The target is the Ger(x)C family spore germination C-terminal domain-containing protein from Niallia sp. FSL R7-0271.

Target sequence: MAVFKMGKLAGYANLNEVRDMLFVQGKIKNTVLTAKCEKSEKRFGYHITHTKTKITAKETNGIPKFYIKIKTEGYLEGNNCLENISEAGAFEGLEKAMNDRMEESIKKFIVKTKEEFNADIFGLGESLREQDYQHFKKYKDTWDDGYAKAEIYIDFNSEIKRAGLRKNPYLMKK

Starting minibinder: HNSSEEYEQRIREAVELFNEFLAALKRLRENGKFNRKVIRMFKAMLDKVAYVLEDGDAEALEEMRKILEELRSQ

The predicted pose of the binder on its target:
């Protein structure tokens, strides 16, 4: 049925990008992310139970800079990557893979929205106004121009809790 | 089949509604009507999308439709 809704085919955002927007806005509560294993095409799931987003903003040398730190914690939802998840440090590779995936995804989406809207749809300018008003005030009615040249840094942190393993016996090595 | 199929359908509908909202937002931007009220509506839309993505909340999905209708009336 290829005559389905034009919005699906021509949409600005897919599901992952909608989640990326929610992460930046600090509106994610419970969700499940998937990522590829570090050394294979297999995948794992990460059930996030808590998130915190902090945006730090300042201008340096005429360039607005935004540091978006997204801290998450949760437990392993599905494990096709590791045979032995009981070892200390077993999750470090999974956490890195998830962090890298999410940082890349969020950065790509921000670039896409800059190109599509020519506007700060995330409202990041409010962070600069609150945290560096001395530099923000020159942008008054021209923040779209300031945003266009802004540099955005994403720091995504995943903490897979070992206590979650005890709550979800299906994740223990079989 | 029931809740899993309903959840997936509501997710698809939420993404569709969100994209319709983005399209309407872009038209307002192009017409010079991208203001503080529109930004508040966008934030409200994000809140409702978050509930639908979490558990397929049907009431949140209906609120998304109402927010979209209000945006289109701007």
């Amino acid at each position: 049925m290829a005559v389905f809704k034009m919005g699906k085919l021509a949409g600005y955002a897919n599901l992952n990008e909608v989640r990326d927007m929610l992460f930046v806005q600090g509106k994610i509560k419970n969700t499940v992310l998937t990522a590829k294993c570090e050394k294979s095409e297999k995948r794992f799931g990460y059930h996030i139970t808590h998130t915190k987003t902090k945006i730090t903003a300042k201008e340096t040398n005429g360039i607005p800079k935004f540091y978006i730190k997204i801290k998450t914690e949760g437990y392993l939802e599905g494990n096709n990557c590791l045979e032995n998840i009981s070892e200390a440090g077993a999750f470090e590779g999974l956490e890195k893979a998830m962090n890298d995936r999410m940082e890349e995804s969020i950065k790509k989406f921000i670039v896409k929205t800059k190109e599509e809207f020519n506007a700060d749809i995330f409202g990041l300018g409010e962070s600069l106004r609150e945290q560096d008003y001395q530099h923000f005030k020159k942008y008054k009615d021209t923040w779209d121009d300031g945003y266009a040249k802004a540099e955005i840094y994403i720091d995504f942190n995943s903490e897979i809790k070992r206590a979650g393993l005890r709550k979800n016996p299906y994740l223990m090595k079989k | 089949h029931n809740s899993s199929e309903e959840y997936e359908q509501r997710i698809r509908e939420a993404v569709e509604l969100f994209n319709e909202f983005l399209a309407a937002l872009k038209r307002l931007r192009e017409n010079g009507k991208f203001n503080r009220k529109v930004i508040r509506m966008f934030k409200a839309m994000l809140d409702k999308v978050a509930y639908v993505l979490e558990d397929g909340d049907a009431e949140a999905l209906e609120e998304m439709r109402k927010i979209l209708e209000e945006l289109r009336s701007q």

None of these binders was made or tested, so every structure and binding outcome is a prediction.

The first variant changes binder Ile11 to Tyr and Glu16 to Tyr. Ile11 rests on target Leu15, while Glu16 has no stable contact. The variant comes out far behind the starting design in the prediction. The binder docks differently, with Tyr11 against target Arg19 and hydrogen bonded to the backbone of target Asn16, and Tyr16 unengaged. The ring may be too large for the spot beside target Leu15.

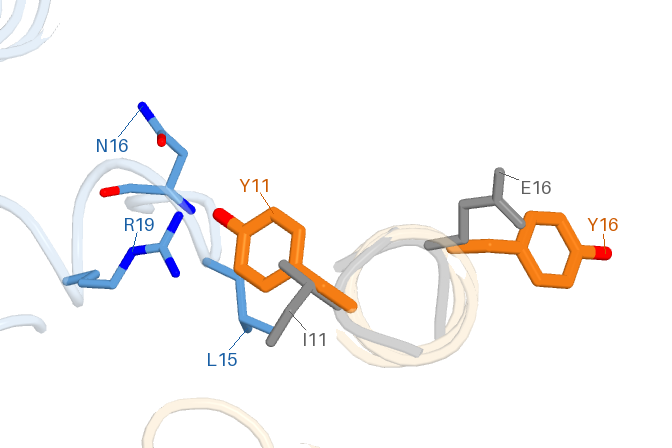
Ile11 to Tyr and Glu16 to Tyr near target Leu15, Asn16 and Arg19, with the old binder laid onto the new pose, old side chains gray, new ones orange and target residues blue. These views use one predicted model apiece and draw its polar contacts as dashes; the text goes by what most predictions agree on, which may be fewer bonds.

Again from the start, binder Lys26 goes to Leu and Ile39 to Arg. Lys26 lies against target Tyr12 and Phe117 and hydrogen bonds to the backbone of target Glu116; Ile39 has no lasting partner. This pair comes out ahead and becomes the best design so far. Leu26 keeps only target Phe117, and Arg39 makes no consistent contact. A nonpolar side chain may suit that aromatic ring, though neither edit is tested alone.

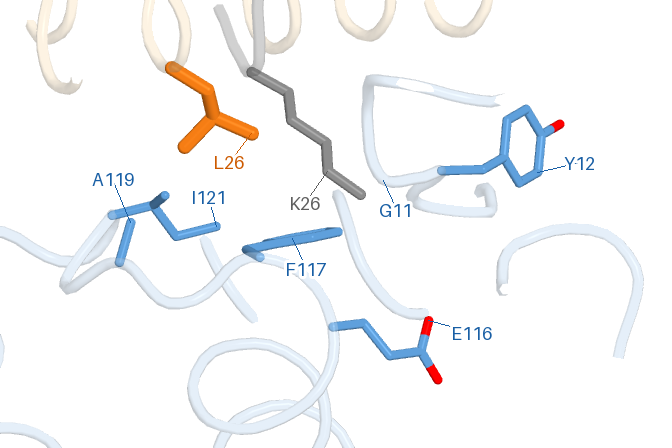
Lys26 to Leu, with target Tyr12, Glu116 and Phe117.

Next come binder Val15 to Ala and Phe18 to Leu. Val15 touches target Leu15, and Phe18 covers target Val18 and Met21. The prediction puts this variant far behind. Both new residues keep those partners, but binder Ala50 loses target Leu22 and binder Leu53 loses target Leu15. Shrinking two neighbors together probably leaves this hydrophobic patch underfilled.

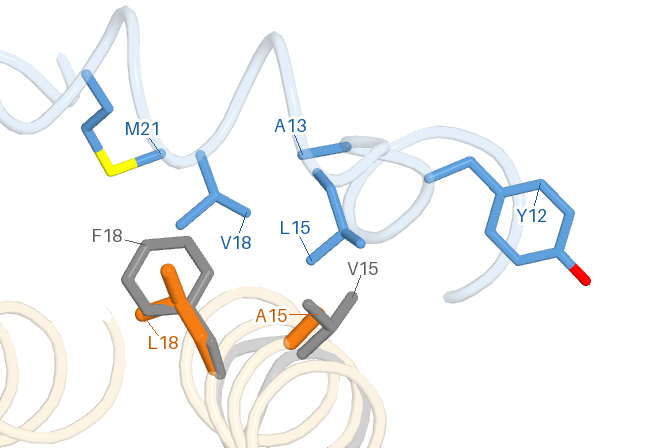
Val15 to Ala and Phe18 to Leu, with target Leu15, Val18 and Met21.

Another variant takes binder Arg29 to Leu and Val49 to Tyr. Arg29 forms a salt bridge with target Asp144, hydrogen bonds to the backbone of target Asn118 and touches target Ala119. Val49 grazes target Val18 and Leu22. The result falls far behind, and no reliable binding arrangement emerges. Leucine cannot make arginine's polar bonds, and tyrosine may crowd the interface, but without a trustworthy structure these are guesses.

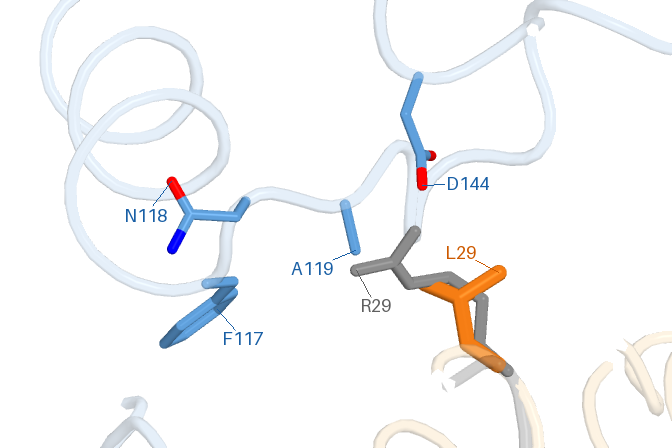
Arg29 to Leu, laid onto the earlier design's pose, with target Asn118, Ala119 and Asp144.

Binder Asn19 to Gln is paired with Arg29 to Ser. Asn19 sits against target Tyr12 and Ala13, bonding to the latter's backbone, and Arg29 holds target Asp144. This comes out behind in the prediction. The binder shifts, Gln19 keeps the bond to target Ala13, and Ser29 bonds to the backbone of target Phe117. The lost salt bridge is a plausible cost, as is the longer amide at 19.

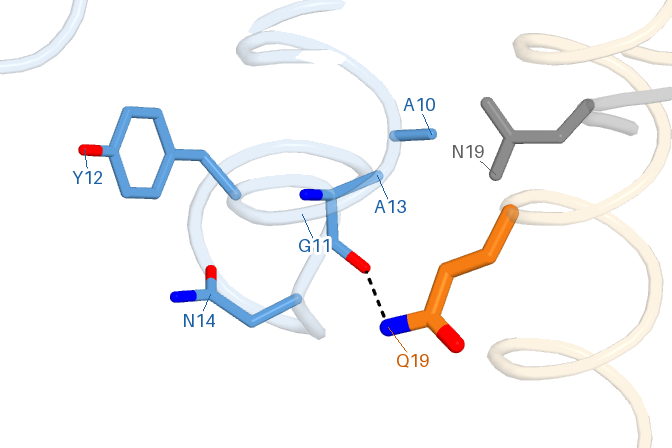
Asn19 to Gln, with target Gly11, Tyr12 and Ala13.

The next edits are binder Leu22 to Ile and Phe34 to Leu. Leu22 contacts target Phe117 and Ile121, while Phe34, in the loop between the binder's helices, has no regular partner. The variant comes out level and is not kept. Ile22 touches target Tyr12 and Ile121, and Leu34 stays free. One midsized hydrophobic residue seems to serve as well as another at 22.

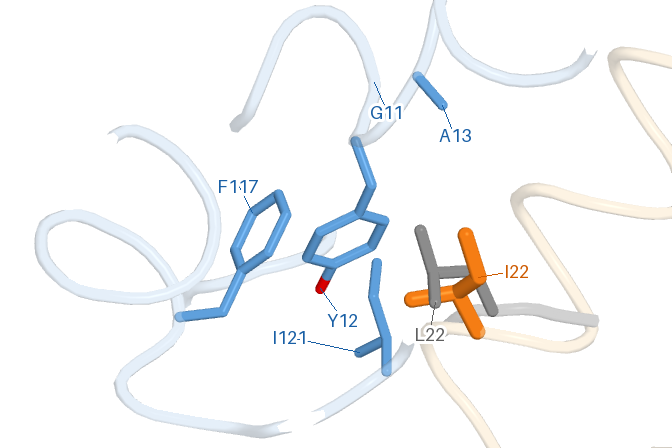
Leu22 to Ile, with target Tyr12, Phe117 and Ile121.

On the second helix, binder Lys43 goes to Arg and Asp47 to Asn. Lys43 brushes target Lys27, with which Asp47 forms a salt bridge. The prediction barely moves, and neither edit is carried forward. In a shifted pose, Asn47 hydrogen bonds to target Lys27 and Arg43 has no firm contact. A neutral polar partner may be enough for this lysine.

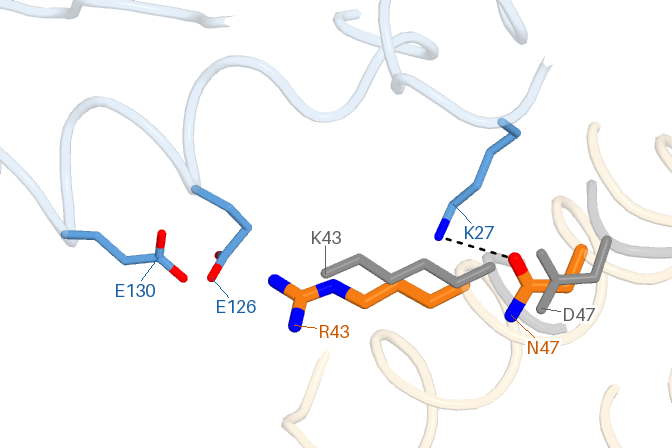
Asp47 to Asn and Lys43 to Arg, with target Lys27, Glu126 and Glu130.

Now binder Leu22 goes to Trp and Leu26 back to Lys. Both leucines touch target Phe117, and Leu22 also meets target Ile121. The variant trails the best design so far. Trp22 adds target Met21 and Thr113 and hydrogen bonds to target Glu116 and the Gly11 backbone, while Lys26 stays on target Phe117. More contact need not improve a prediction: the bulky ring or the restored charge may cost more than it brings.

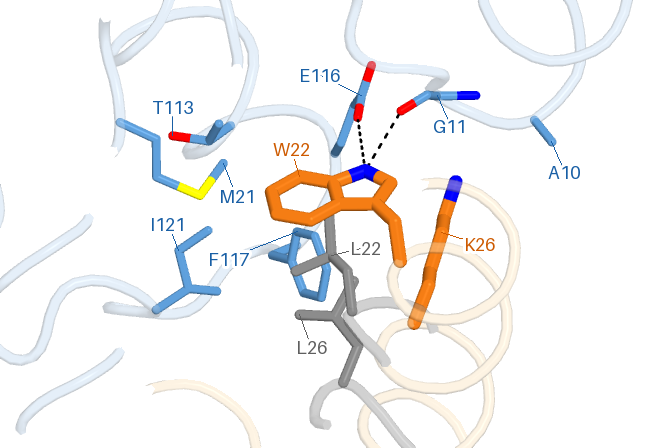
Leu22 to Trp and Leu26 to Lys, with target Gly11, Met21, Glu116 and Phe117.

Binder Arg29 to Leu returns, this time with Glu54 to Asp. Arg29 bonds to target Asn118 and Asp144, and Glu54 to target Asn30. Together the edits land behind in the prediction. The pose moves, and Asp54 still bonds to target Asn30, but Leu29 merely rests on target Phe117 and Ala119. Every uncharged replacement at 29 has been part of a setback, suggesting that the salt bridge matters.

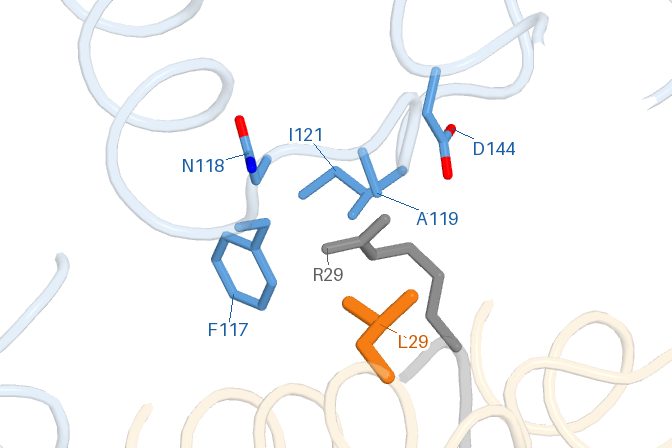
Arg29 to Leu, with target Phe117, Ala119 and Asp144.

The following variant changes binder Ala50 to Val and Asp55 to Gln. Ala50 sits against target Leu22 and Lys27; Asp55 has no settled contact. It comes out behind. Val50 keeps the same partners and Gln55 finds none, but binder Leu46 loses target Met21 and binder Asp47 no longer lies against target Lys27. The branched valine may prop the helix away from the surface.

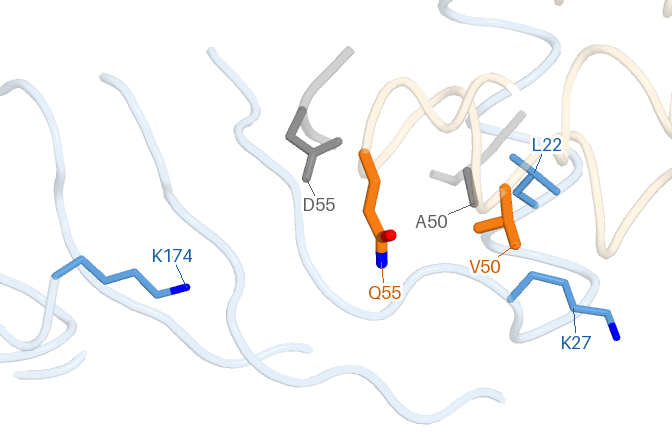
Ala50 to Val and Asp55 to Gln, with target Leu22, Lys27 and Lys174.

Binder Phe18 to Leu now accompanies Arg29 to Lys. Phe18 covers target Val18 and Met21, and Arg29 engages target Asn118, Ala119 and Asp144. The prediction places this variant ahead, making it the best design so far. Both new residues preserve those contacts, salt bridge included, and binder Val15 gains target Val18. Either edit could be responsible. Since Leu18 is acceptable here, its earlier setback probably involved the accompanying alanine at 15.

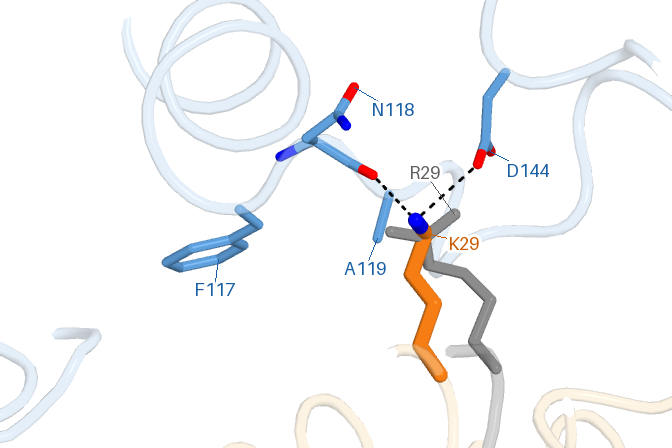
Arg29 to Lys, with target Asn118, Ala119 and Asp144.

From this design, binder Asn19 goes to Tyr and Leu46 to Val. Asn19 touches target Gly11 and bonds to the backbone of target Tyr12 and Ala13. Leu46 spans target Met21, Leu22, Gln25 and Lys27. The variant drops far behind. The binder shifts, Tyr19 trades the backbone bonds for one to target Glu17, and Val46 reaches only target Met21. Both losses probably hurt.

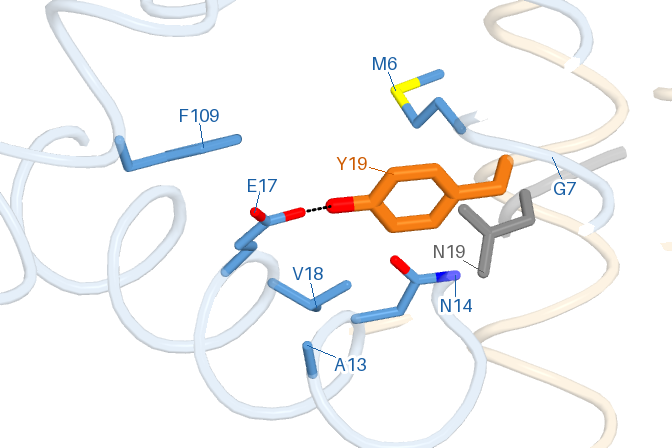
Asn19 to Tyr, with target Ala13, Asn14, Glu17 and Val18.

Binder Leu22 to Ile is tried again, with Tyr51 to His. Leu22 now rests on target Tyr12, and Tyr51 on target Lys29. The outcome is about even, so the best design so far stands. Ile22 touches target Tyr12 and Phe117, and His51 keeps target Lys29. Both swaps appear to preserve what these positions contribute.

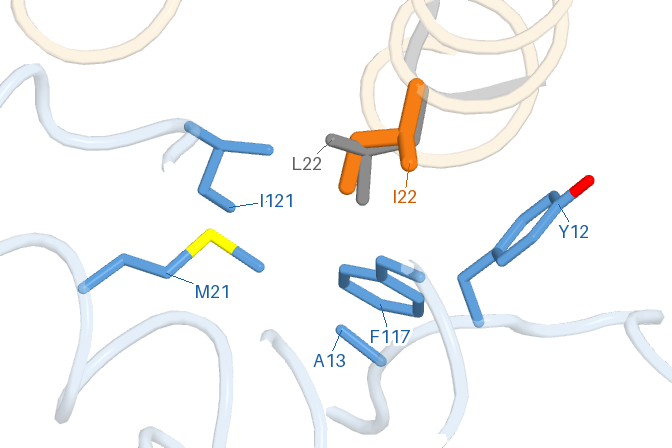
Leu22 to Ile, with target Tyr12, Phe117 and Ile121.

Next are binder Glu20 to Gln and Tyr51 to Trp. Glu20 has no persistent contact, and Tyr51 lies along target Lys29. This one finishes behind in the prediction. Trp51 keeps that lysine and Gln20 remains free. Elsewhere, binder Ala23 loses target Tyr12, and binder Arg39 loses a salt bridge it has acquired with target Glu126. The local contacts do not explain the decline.

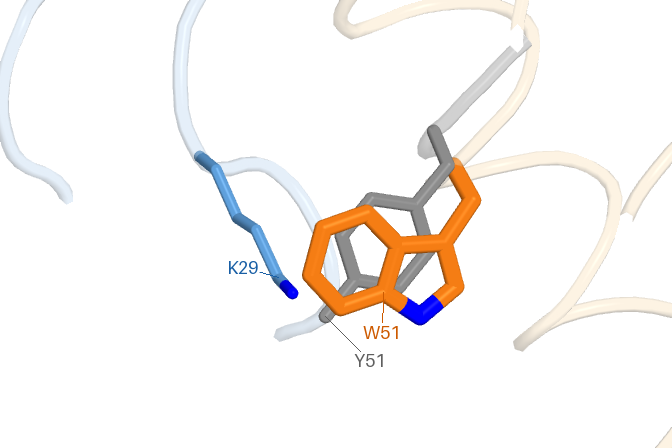
Tyr51 to Trp, with target Lys29.

Another variant combines binder Glu20 to Trp with Arg39 to Asn. Glu20 is unengaged, while Arg39 pairs with target Glu126. It comes out neither ahead nor behind and is set aside. Trp20 finds no stable partner, and Asn39 only skims target Ile121, Phe122 and Gly123. The salt bridge at 39 thus looks dispensable.

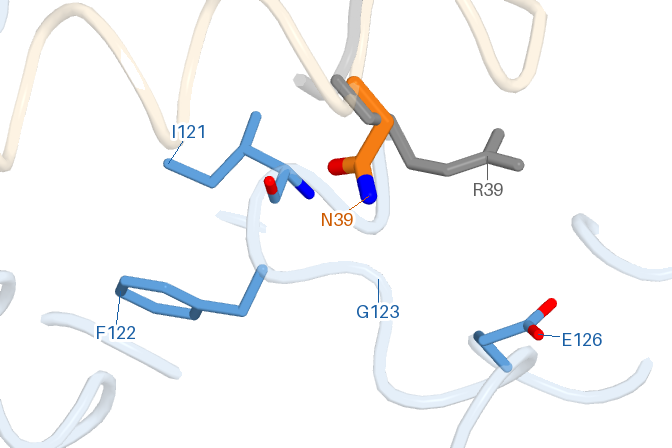
Arg39 to Asn, with target Ile121, Phe122, Gly123 and Glu126.

Binder Arg39 to Met comes with Glu54 to Lys. The old residues bond to target Glu126 and Asn30, respectively. The prediction is roughly unchanged, and the edits are not kept. Met39 settles on target Ile121, Phe122 and Gly123, and Lys54 on target Lys29. New packing may offset the lost polar bonds, or those bonds may matter little.

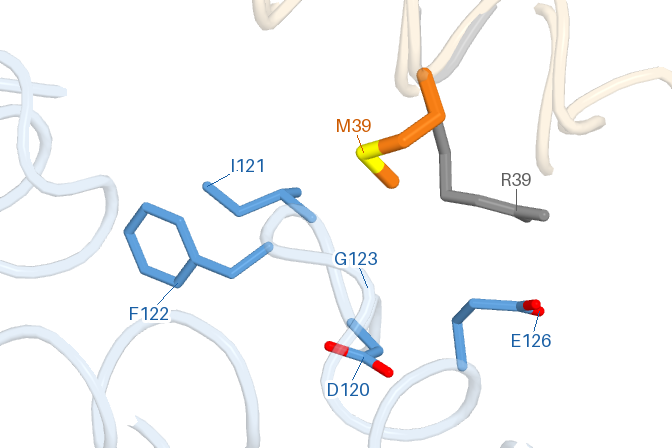
Arg39 to Met, with target Ile121, Phe122, Gly123 and Glu126.

Binder Asn19 to Gln is now paired with Phe34 to Ile. Asn19 bonds to the backbone of target Tyr12 and Ala13, and in this design Phe34 lies on target Asp120 and Ile121. The variant comes out far behind in the prediction. In a shifted pose both new residues hardly reach the target, and binder Val15 loses target Leu15 and Val18. Glutamine may be too long to fit the backbone as asparagine does, and the lost ring at 34 may add to the cost.

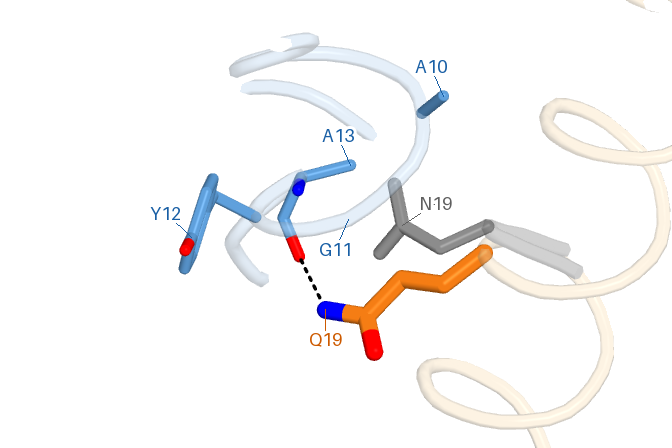
Asn19 to Gln, with target Gly11, Tyr12 and Ala13.

The overall best design carries Phe18 to Leu, Lys26 to Leu, Arg29 to Lys and Ile39 to Arg. It comes out far ahead of the start in the prediction, with a confidently modelled interface.

Final sequence: HNSSEEYEQRIREAVELLNEFLAALLRLKENGKFNRKVRRMFKAMLDKVAYVLEDGDAEALEEMRKILEELRSQ

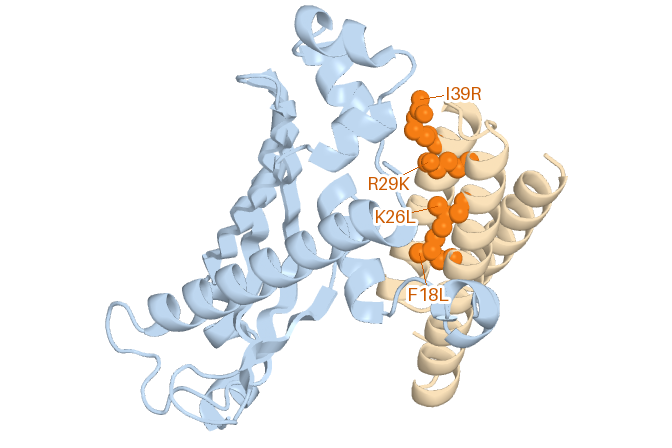
The final complex, with the target pale blue, the binder pale orange and side chains that differ from the start as orange spheres.

The predictions favor midsized hydrophobic residues against the target helix bearing Leu15, Val18, Met21 and Leu22. Binder Ile11, Val15, Leu18, Leu46 and Leu53 supply these, helped by Phe42 and a small Ala50. Beside target Tyr12 and Phe117, they favor Leu or Ile at binder position 22 and Leu at 26.

Two polar positions appear to anchor the binder: Asn19, whose short amide meets the backbone of target Tyr12 and Ala13, and a long, positive side chain at 29 for target Asp144. Binder positions 39, 47 and 54 seem more forgiving.

Since edits always came in pairs, the cautions are inferences. The predictions argue against replacing binder Asn19, removing the charge at 29, shrinking 15 or 46, and adding bulk at 11, 22, 49, 50 or 51.